# Side-chain changes at the interface of a PilT minibinder

The target was the twitching motility protein PilT from Persicobacter.

Target sequence: MDRIFLDTNVVLDLLLKRKEFLTDAIRLFTLIEYKKIEAVVCPVTYTTASYFLSREKYQNQDELFTWLSILLKTAVVDGEIIQKALHSKFRDFEDSVQHQCAINEGCKVIITRNRKYFQHALLPVMLPKEYLASLEK

Starting binder sequence: QSKKLEEFKKGDSPLFKVGKQIIESEYEVSKEEGENGEEEKMTKEDAEKEIKEIKELAVKLLEEEIKKQ

The two are predicted to dock like this:
């Protein structure tokens, strides 16, 4: 079973029902629940999701995150992860932290819609649609 | 495998509960906006339809995955 890392934006595609990307997100999460793949996220995914859901005035975030935490493994972020993220070539600090989480958890691939922002990643980087297509062959 | 499919169909899956909670949250916000004189963007029927559609899509995708095995 492959372990993959999900960029925050991929999780947000599901949670915010982003029309263009929602079907691919549902497909990915269906495979996660079926245990075909194991998905890891950074703790930042939860804090960022909480911010966006609060802007939409959603109130029962705890229940939502409880169910989400059953589907996803949450990486640990400590001071060592932060120091490694600070010493990277990444332009976006959050993406740098996510990248270090993916490495530390032994993920095979990073799934993101922001390929350019992960151009310095030390792991393969795929769009959700690309990753899903790779499982068909 | 077929056990997981039955869980999806019954609405017992964590993924379905995430989707349902998202849609119910949208409905509650829309309902409160309507009560405050704003335009109501999602009716109860809209919410029920979307919940059903997410479930049907997830079941369909899981059925396709099971057939590959």
């Amino acid at each position: 079973m492959d372990r993959i890392f999900l960029d925050t934006n991929v999780v947000l595609d599901l949670l915010l029902k982003r029309k263009e990307f929602l079907t691919d997100a549902i497909r990915l999460f269906t495979l996660i629940e079926y245990k075909k793949i194991e998905a890891v996220v950074c703790p930042v995914t939860y804090t960022t999701a909480s911010y966006f859901l609060s802007r939409e005035k959603y109130q029962n975030q705890d229940e939502l995150f409880t169910w989400l935490s059953i589907l996803l493994k949450t990486a640990v972020v400590d001071g060592e992860i932060i120091q490694k993220a600070l010493h990277s070539k990444f332009r976006d600090f959050e993406d740098s932290v996510q990248h270090q989480c993916a490495i530390n958890e032994g993920c095979k691939v990073i799934i993101t819609r922001n390929r350019k922002y992960f151009q310095h990643a030390l792991l393969p980087v795929m769009l959700p649609k690309e990753y899903l297509a790779s499982l068909e062959k | 495998q077929s056990k997981k499919l039955e869980e999806f169909k019954k609405g017992d899956s964590p993924l379905f509960k995430v989707g349902k909670q998202i849609i119910e949250s949208e409905y509650e916000v829309s309902k409160e906006e309507g009560e405050n004189g704003e335009e109501e963007k999602m009716t109860k029927e809209d919410a029920e339809k979307e919940i059903k559609e997410i479930k049907e899509l997830a079941v369909k995708l899981l059925e396709e995955e099971i057939k590959k095995q």

Nothing was measured in a laboratory: structures and outcomes alike were computational predictions.

## The three helices against the target surface

In round 1, Q1→V + I22→W was predicted to be severely detrimental relative to the template, the best design so far and here the starting binder. The binder's terminal Q1 had touched target Y34, while I22, in helix 2, had nestled against target L15, K17 and L64. The variant could not be placed reliably on the target. Tryptophan may have overfilled the site, but the two changes could not be separated.

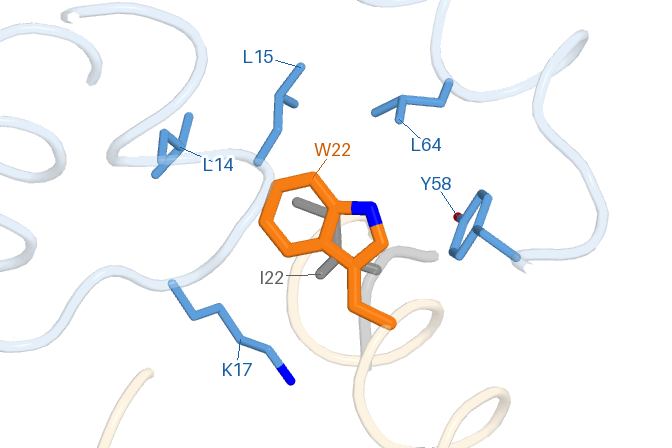
The I22→W change near target L15, K17 and L64, with the old side chain gray, the new one orange and target residues blue. Throughout, dashed lines are the polar contacts of just the one model drawn; the text follows the consensus of the predictions, so the two can differ.

The predicted outcome of round 2, F8→H + E26→D, was a loss. In helix 1, F8 had lain against target T30 and E33, whereas histidine offered only a hydrogen bond to E33. In helix 2, the shorter aspartate kept the salt bridge to target K17 and added a hydrogen bond to target Y58. Binder K4 also lost its salt bridge to target E33. Reduced nonpolar contact at position 8 was a plausible, unproven cause.

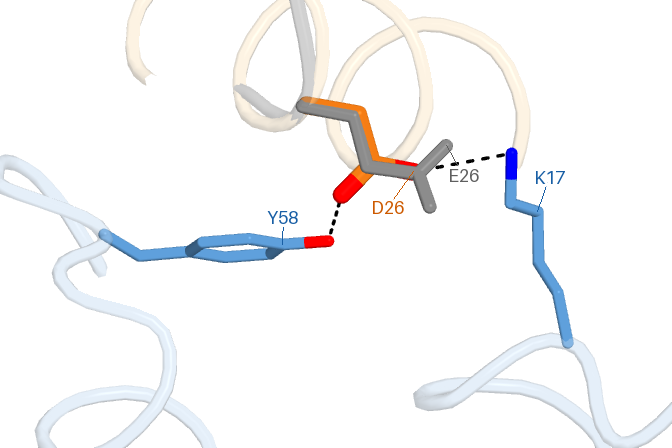
The E26→D change beside target K17 and Y58.

In round 3, the L61→F variant was predicted to associate more readily than the template, and replaced it. Leucine, in helix 3, had reached target I26 and R27; phenylalanine retained both and extended to T23 and T30, while binder L57 also met T23. The broad ring probably covered this face of the target helix more completely.

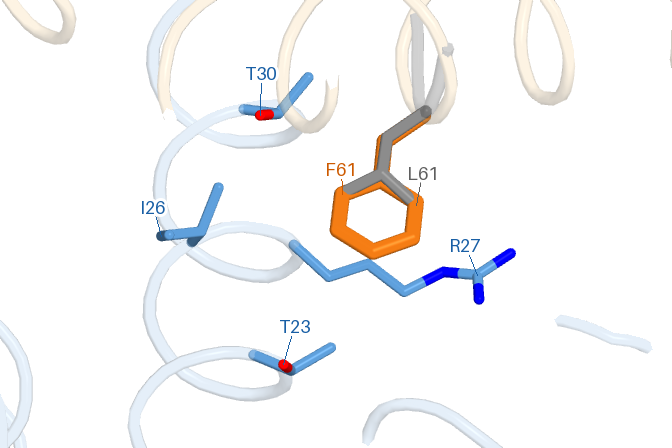
The L61→F change against target T23, I26, R27 and T30.

The modelled binding of G19→Y, in round 4, underperformed the template. Glycine had made no stable contact from helix 2, and tyrosine reached target L14, K17 and I26. However, binder L15 lost target L14, and binder K4 and S13 lost their polar bonds to target E33. The ring seemed to gain its place by disturbing its neighbours.

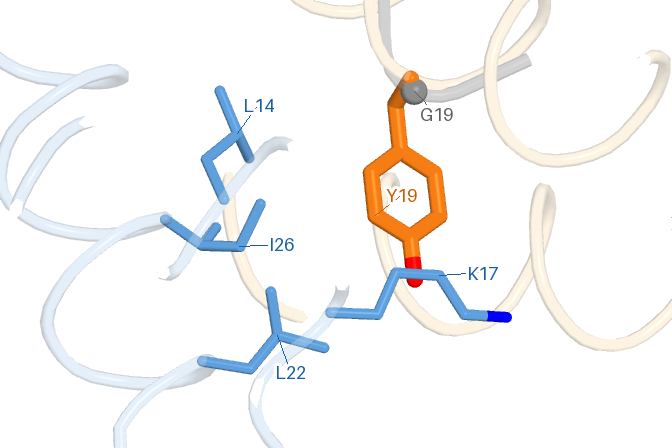
The G19→Y change among target L14, K17, L22 and I26.

In round 5, E65→F rendered the binder neither more nor less potent in the prediction, and was not kept. The helix 3 glutamate had touched target L31 and Y34 and formed a salt bridge with K36. Phenylalanine gave up the bridge and Y34, stayed against L31 and K36, and reached L135. New nonpolar contact may have offset the lost charge pair.

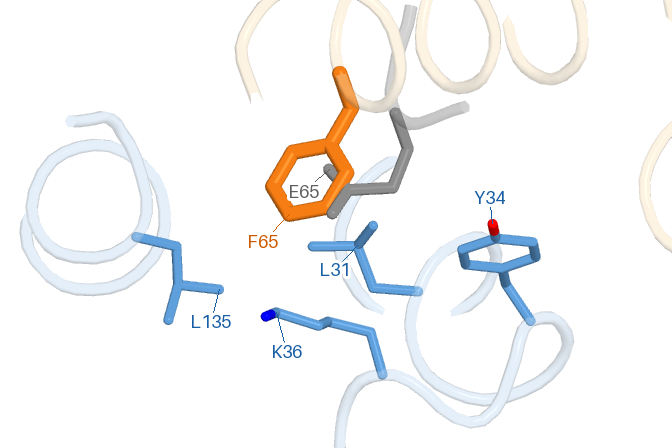
The E65→F change near target L31, Y34, K36 and L135.

## Helix 2 and the surface around target K17, Y58 and W67

In round 6, G19→Y + S25→N left the design a weaker predicted binder. Tyrosine again met target L14, K17 and I26, with the same neighbouring losses. Asparagine preserved serine's contact with target Y58 and added a hydrogen bond to the target backbone at N60, which did not make up for the tyrosine.

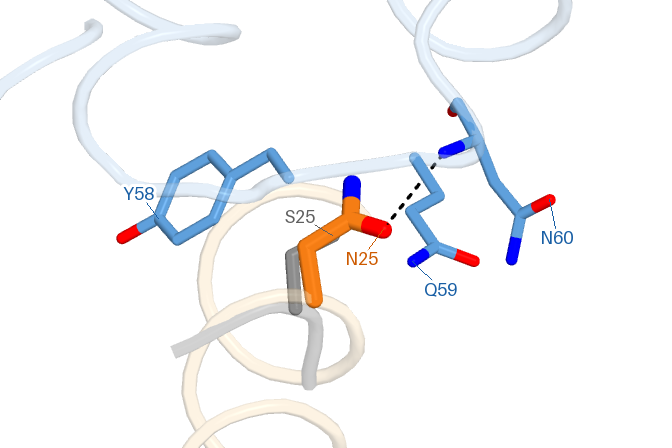
The S25→N change beside target Y58, Q59 and N60.

Round 7 tested E26→W, which was computed to be strongly detrimental. Glutamate had paired with target K17 and rested on Y58. Tryptophan traded the salt bridge for contacts with target L16, K17, E56 and Y58 and a hydrogen bond to the target's L15 backbone. Farther away, binder F8 lost target T30, and binder P14 lost target E33 and W67. This suggested that the bulky indole had shifted the binder on its site.

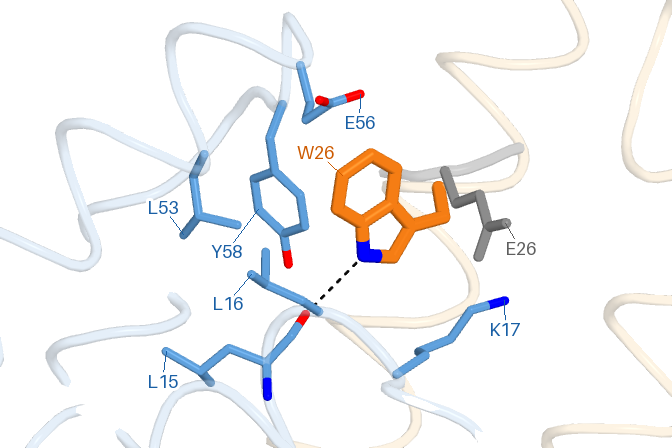
The E26→W change among target L15, L16, K17, E56 and Y58.

For P14→I + Q21→M, in round 8, the predicted outcome was a gain, and the variant became the template. Isoleucine kept proline's contacts with target E33, W67, I70 and L71 and added a backbone hydrogen bond to E33, plausibly through the amide hydrogen that proline lacks. Glutamine had touched only target L64, whereas the flexible, nonpolar methionine spanned E63, L64 and W67. Binder K4 and S13 lost their polar bonds to target E33, so those were evidently dispensable here. Either change, or both, could have produced the gain.

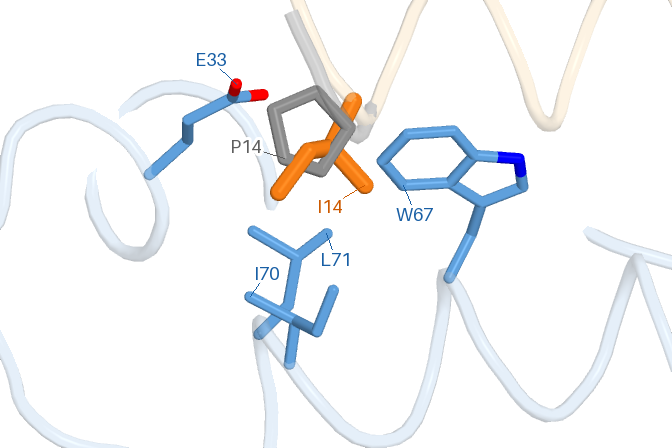
The P14→I change against target E33, W67, I70 and L71.

## The contacts around target Y34 and L64

In round 9, the E65→D variant was expected to associate less readily than the template. Aspartate kept target L31 and the salt bridge to K36 but no longer reached Y34. Binder I66 also lost target Y34, and binder F61 lost target T30. Since the uncharged phenylalanine had been tolerated on an earlier template, reach appeared to matter more than charge at this position.

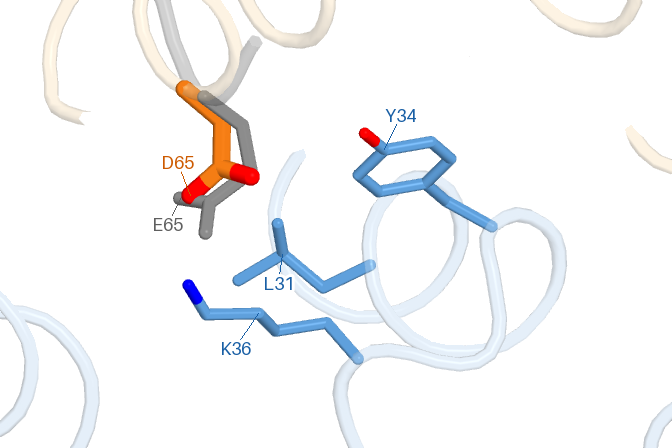
The E65→D change near target L31, Y34 and K36.

In round 10, the predicted binding of K4→M + V18→I paralleled that of the template, which was retained. Lysine had touched target Y34, and methionine added E33. In helix 2, valine had touched target L64, and isoleucine added W67 and L68. Both substitutions broadened the packing, so the contacts did not explain the absence of a gain.

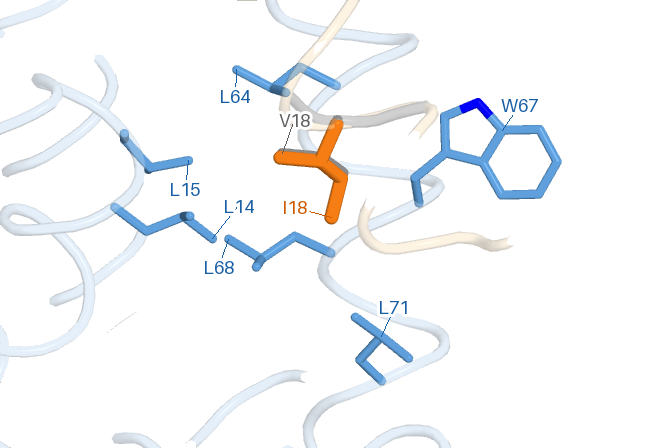
The V18→I change near target L64, W67 and L68.

## The amino-terminal helix and the central helix

In round 11, S2→N + E26→Y made no clear difference to predicted potency and was not adopted. Position 2 stayed clear of the target. Tyrosine replaced the salt bridge to target K17 with packing against K17 and E56. That bridge was therefore not essential on this template, and the earlier tryptophan had more likely suffered from its size and shape than from the missing charge alone.

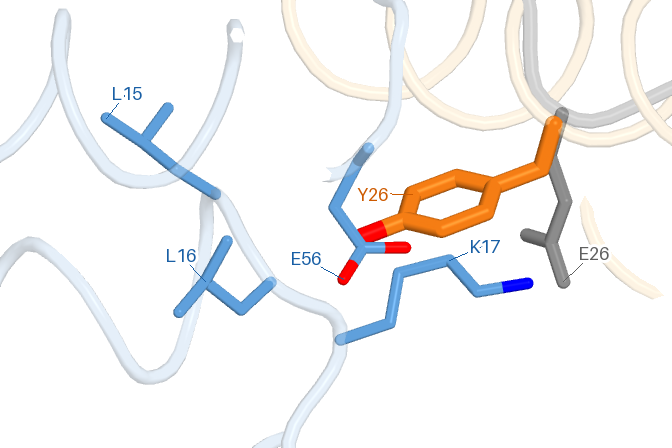
The E26→Y change near target L15, L16, K17 and E56.

In round 12, V18→I + S25→N left the design an equally good binder by prediction, and the template stood. Isoleucine again added target W67 and L68. Asparagine stayed on target Y58 and bonded to the Q59 backbone, while binder I22 lost target Y58. A hydrogen bond to an exposed loop may yield little, because it replaces one to water.

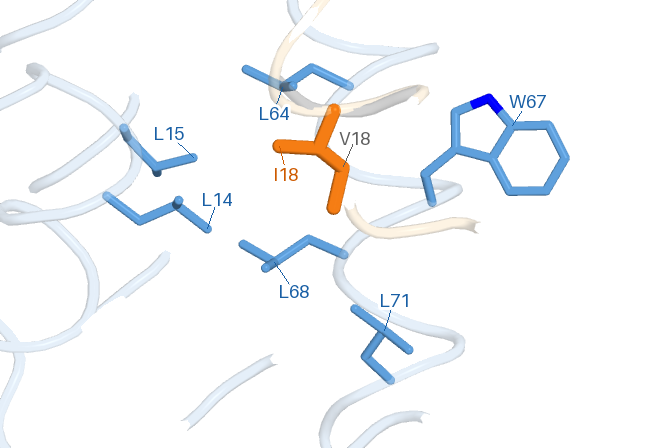
The V18→I change beside target L64, W67, L68 and L71.

Round 13 examined S2→N alone, which was predicted to be inconsequential and was set aside. Neither side chain made a lasting contact with the target. This made it unlikely that asparagine had masked an effect of tyrosine in round 11.

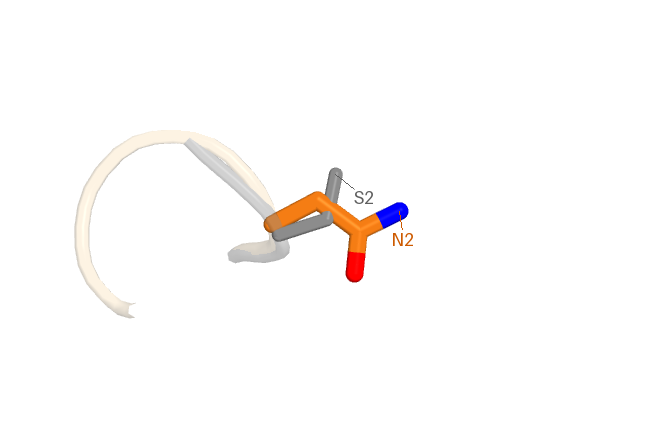
The S2→N change, with no target residue close enough to be drawn.

The computed outcome of K4→M + I22→V, in round 14, was essentially even, leaving the template in place. Methionine again touched target E33 and Y34. Valine, one carbon smaller than isoleucine, lost target Y58 but held L15, K17 and L64. A compact, branched side chain apparently sufficed there.

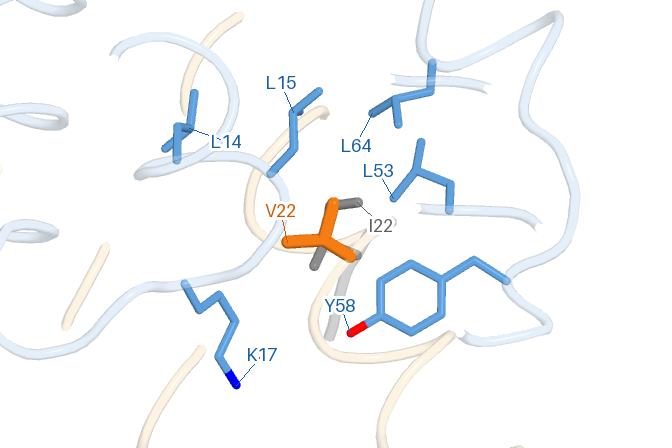
The I22→V change among target L15, K17, Y58 and L64.

In round 15, the F8→Y variant was predicted to associate less readily than the template. Tyrosine kept the contacts with target T30 and E33 and added a hydrogen bond to E33; elsewhere, binder E26 replaced I22 against target Y58. Histidine had formed a bond to E33 too, in another weaker variant. A polar group here may cost more in shed water than the bond repays.

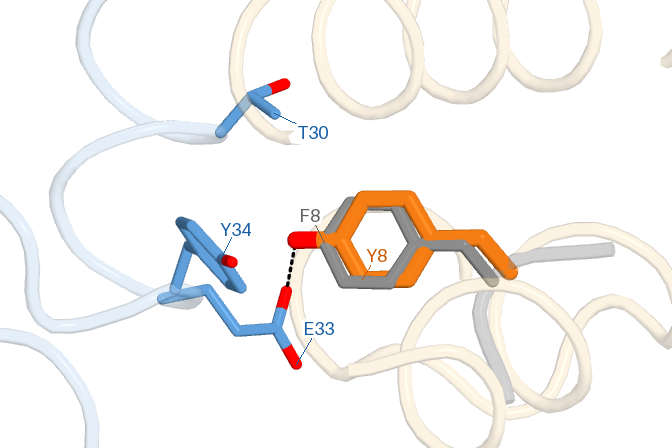
The F8→Y change beside target T30, E33 and Y34.

In round 16, the modelled binding of I14→P + M21→L fell far below that of the template. Proline kept target W67, I70 and L71 but lost both the packing and the backbone bond to E33. Leucine held target E63 and L64 but missed W67, and binder F8 lost target T30. The result underlined the value of I14 and M21 together, without dividing the credit.

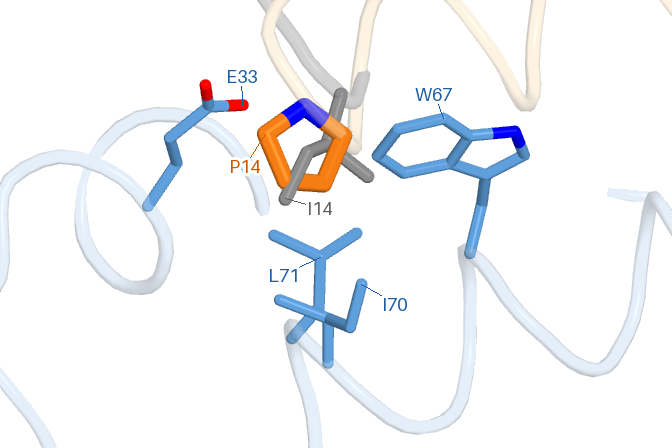
The I14→P change near target E33, W67, I70 and L71.

## The interface as a whole

The best design was that of round 8, carrying P14→I + Q21→M + L61→F. It was predicted to bind far better than the starting design, with a confidently modelled interface.

Final binder sequence: QSKKLEEFKKGDSILFKVGKMIIESEYEVSKEEGENGEEEKMTKEDAEKEIKEIKELAVKFLEEEIKKQ

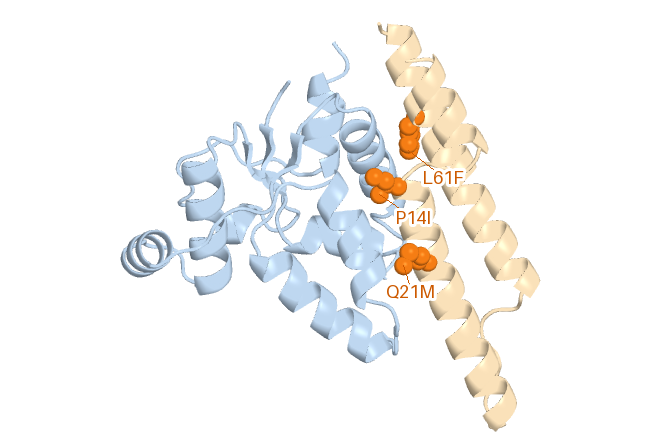
The final complex, with the target pale blue, the binder pale orange and side chains that differ from the start as orange spheres.

The predictions favored well-fitted nonpolar side chains over added polar bonds. On the binder, these were phenylalanine at 61 across target T23, I26, R27 and T30, phenylalanine at 8 against target T30 and E33, and the pair I14 and M21 around target W67. The backbones of binder I14 and L15 bonded to target E33, although L15 was never varied. Binder positions 18 and 22 accepted valine or isoleucine near target L64, position 65 accepted glutamate or phenylalanine, and position 26 accepted glutamate or tyrosine.

The predictions disfavored tyrosine in place of binder G19, tryptophan at 26, aspartate at 65 and a polar ring at 8. They also argued against proline at 14 with leucine at 21 and, less certainly, tryptophan at 22, which was tested only alongside another change.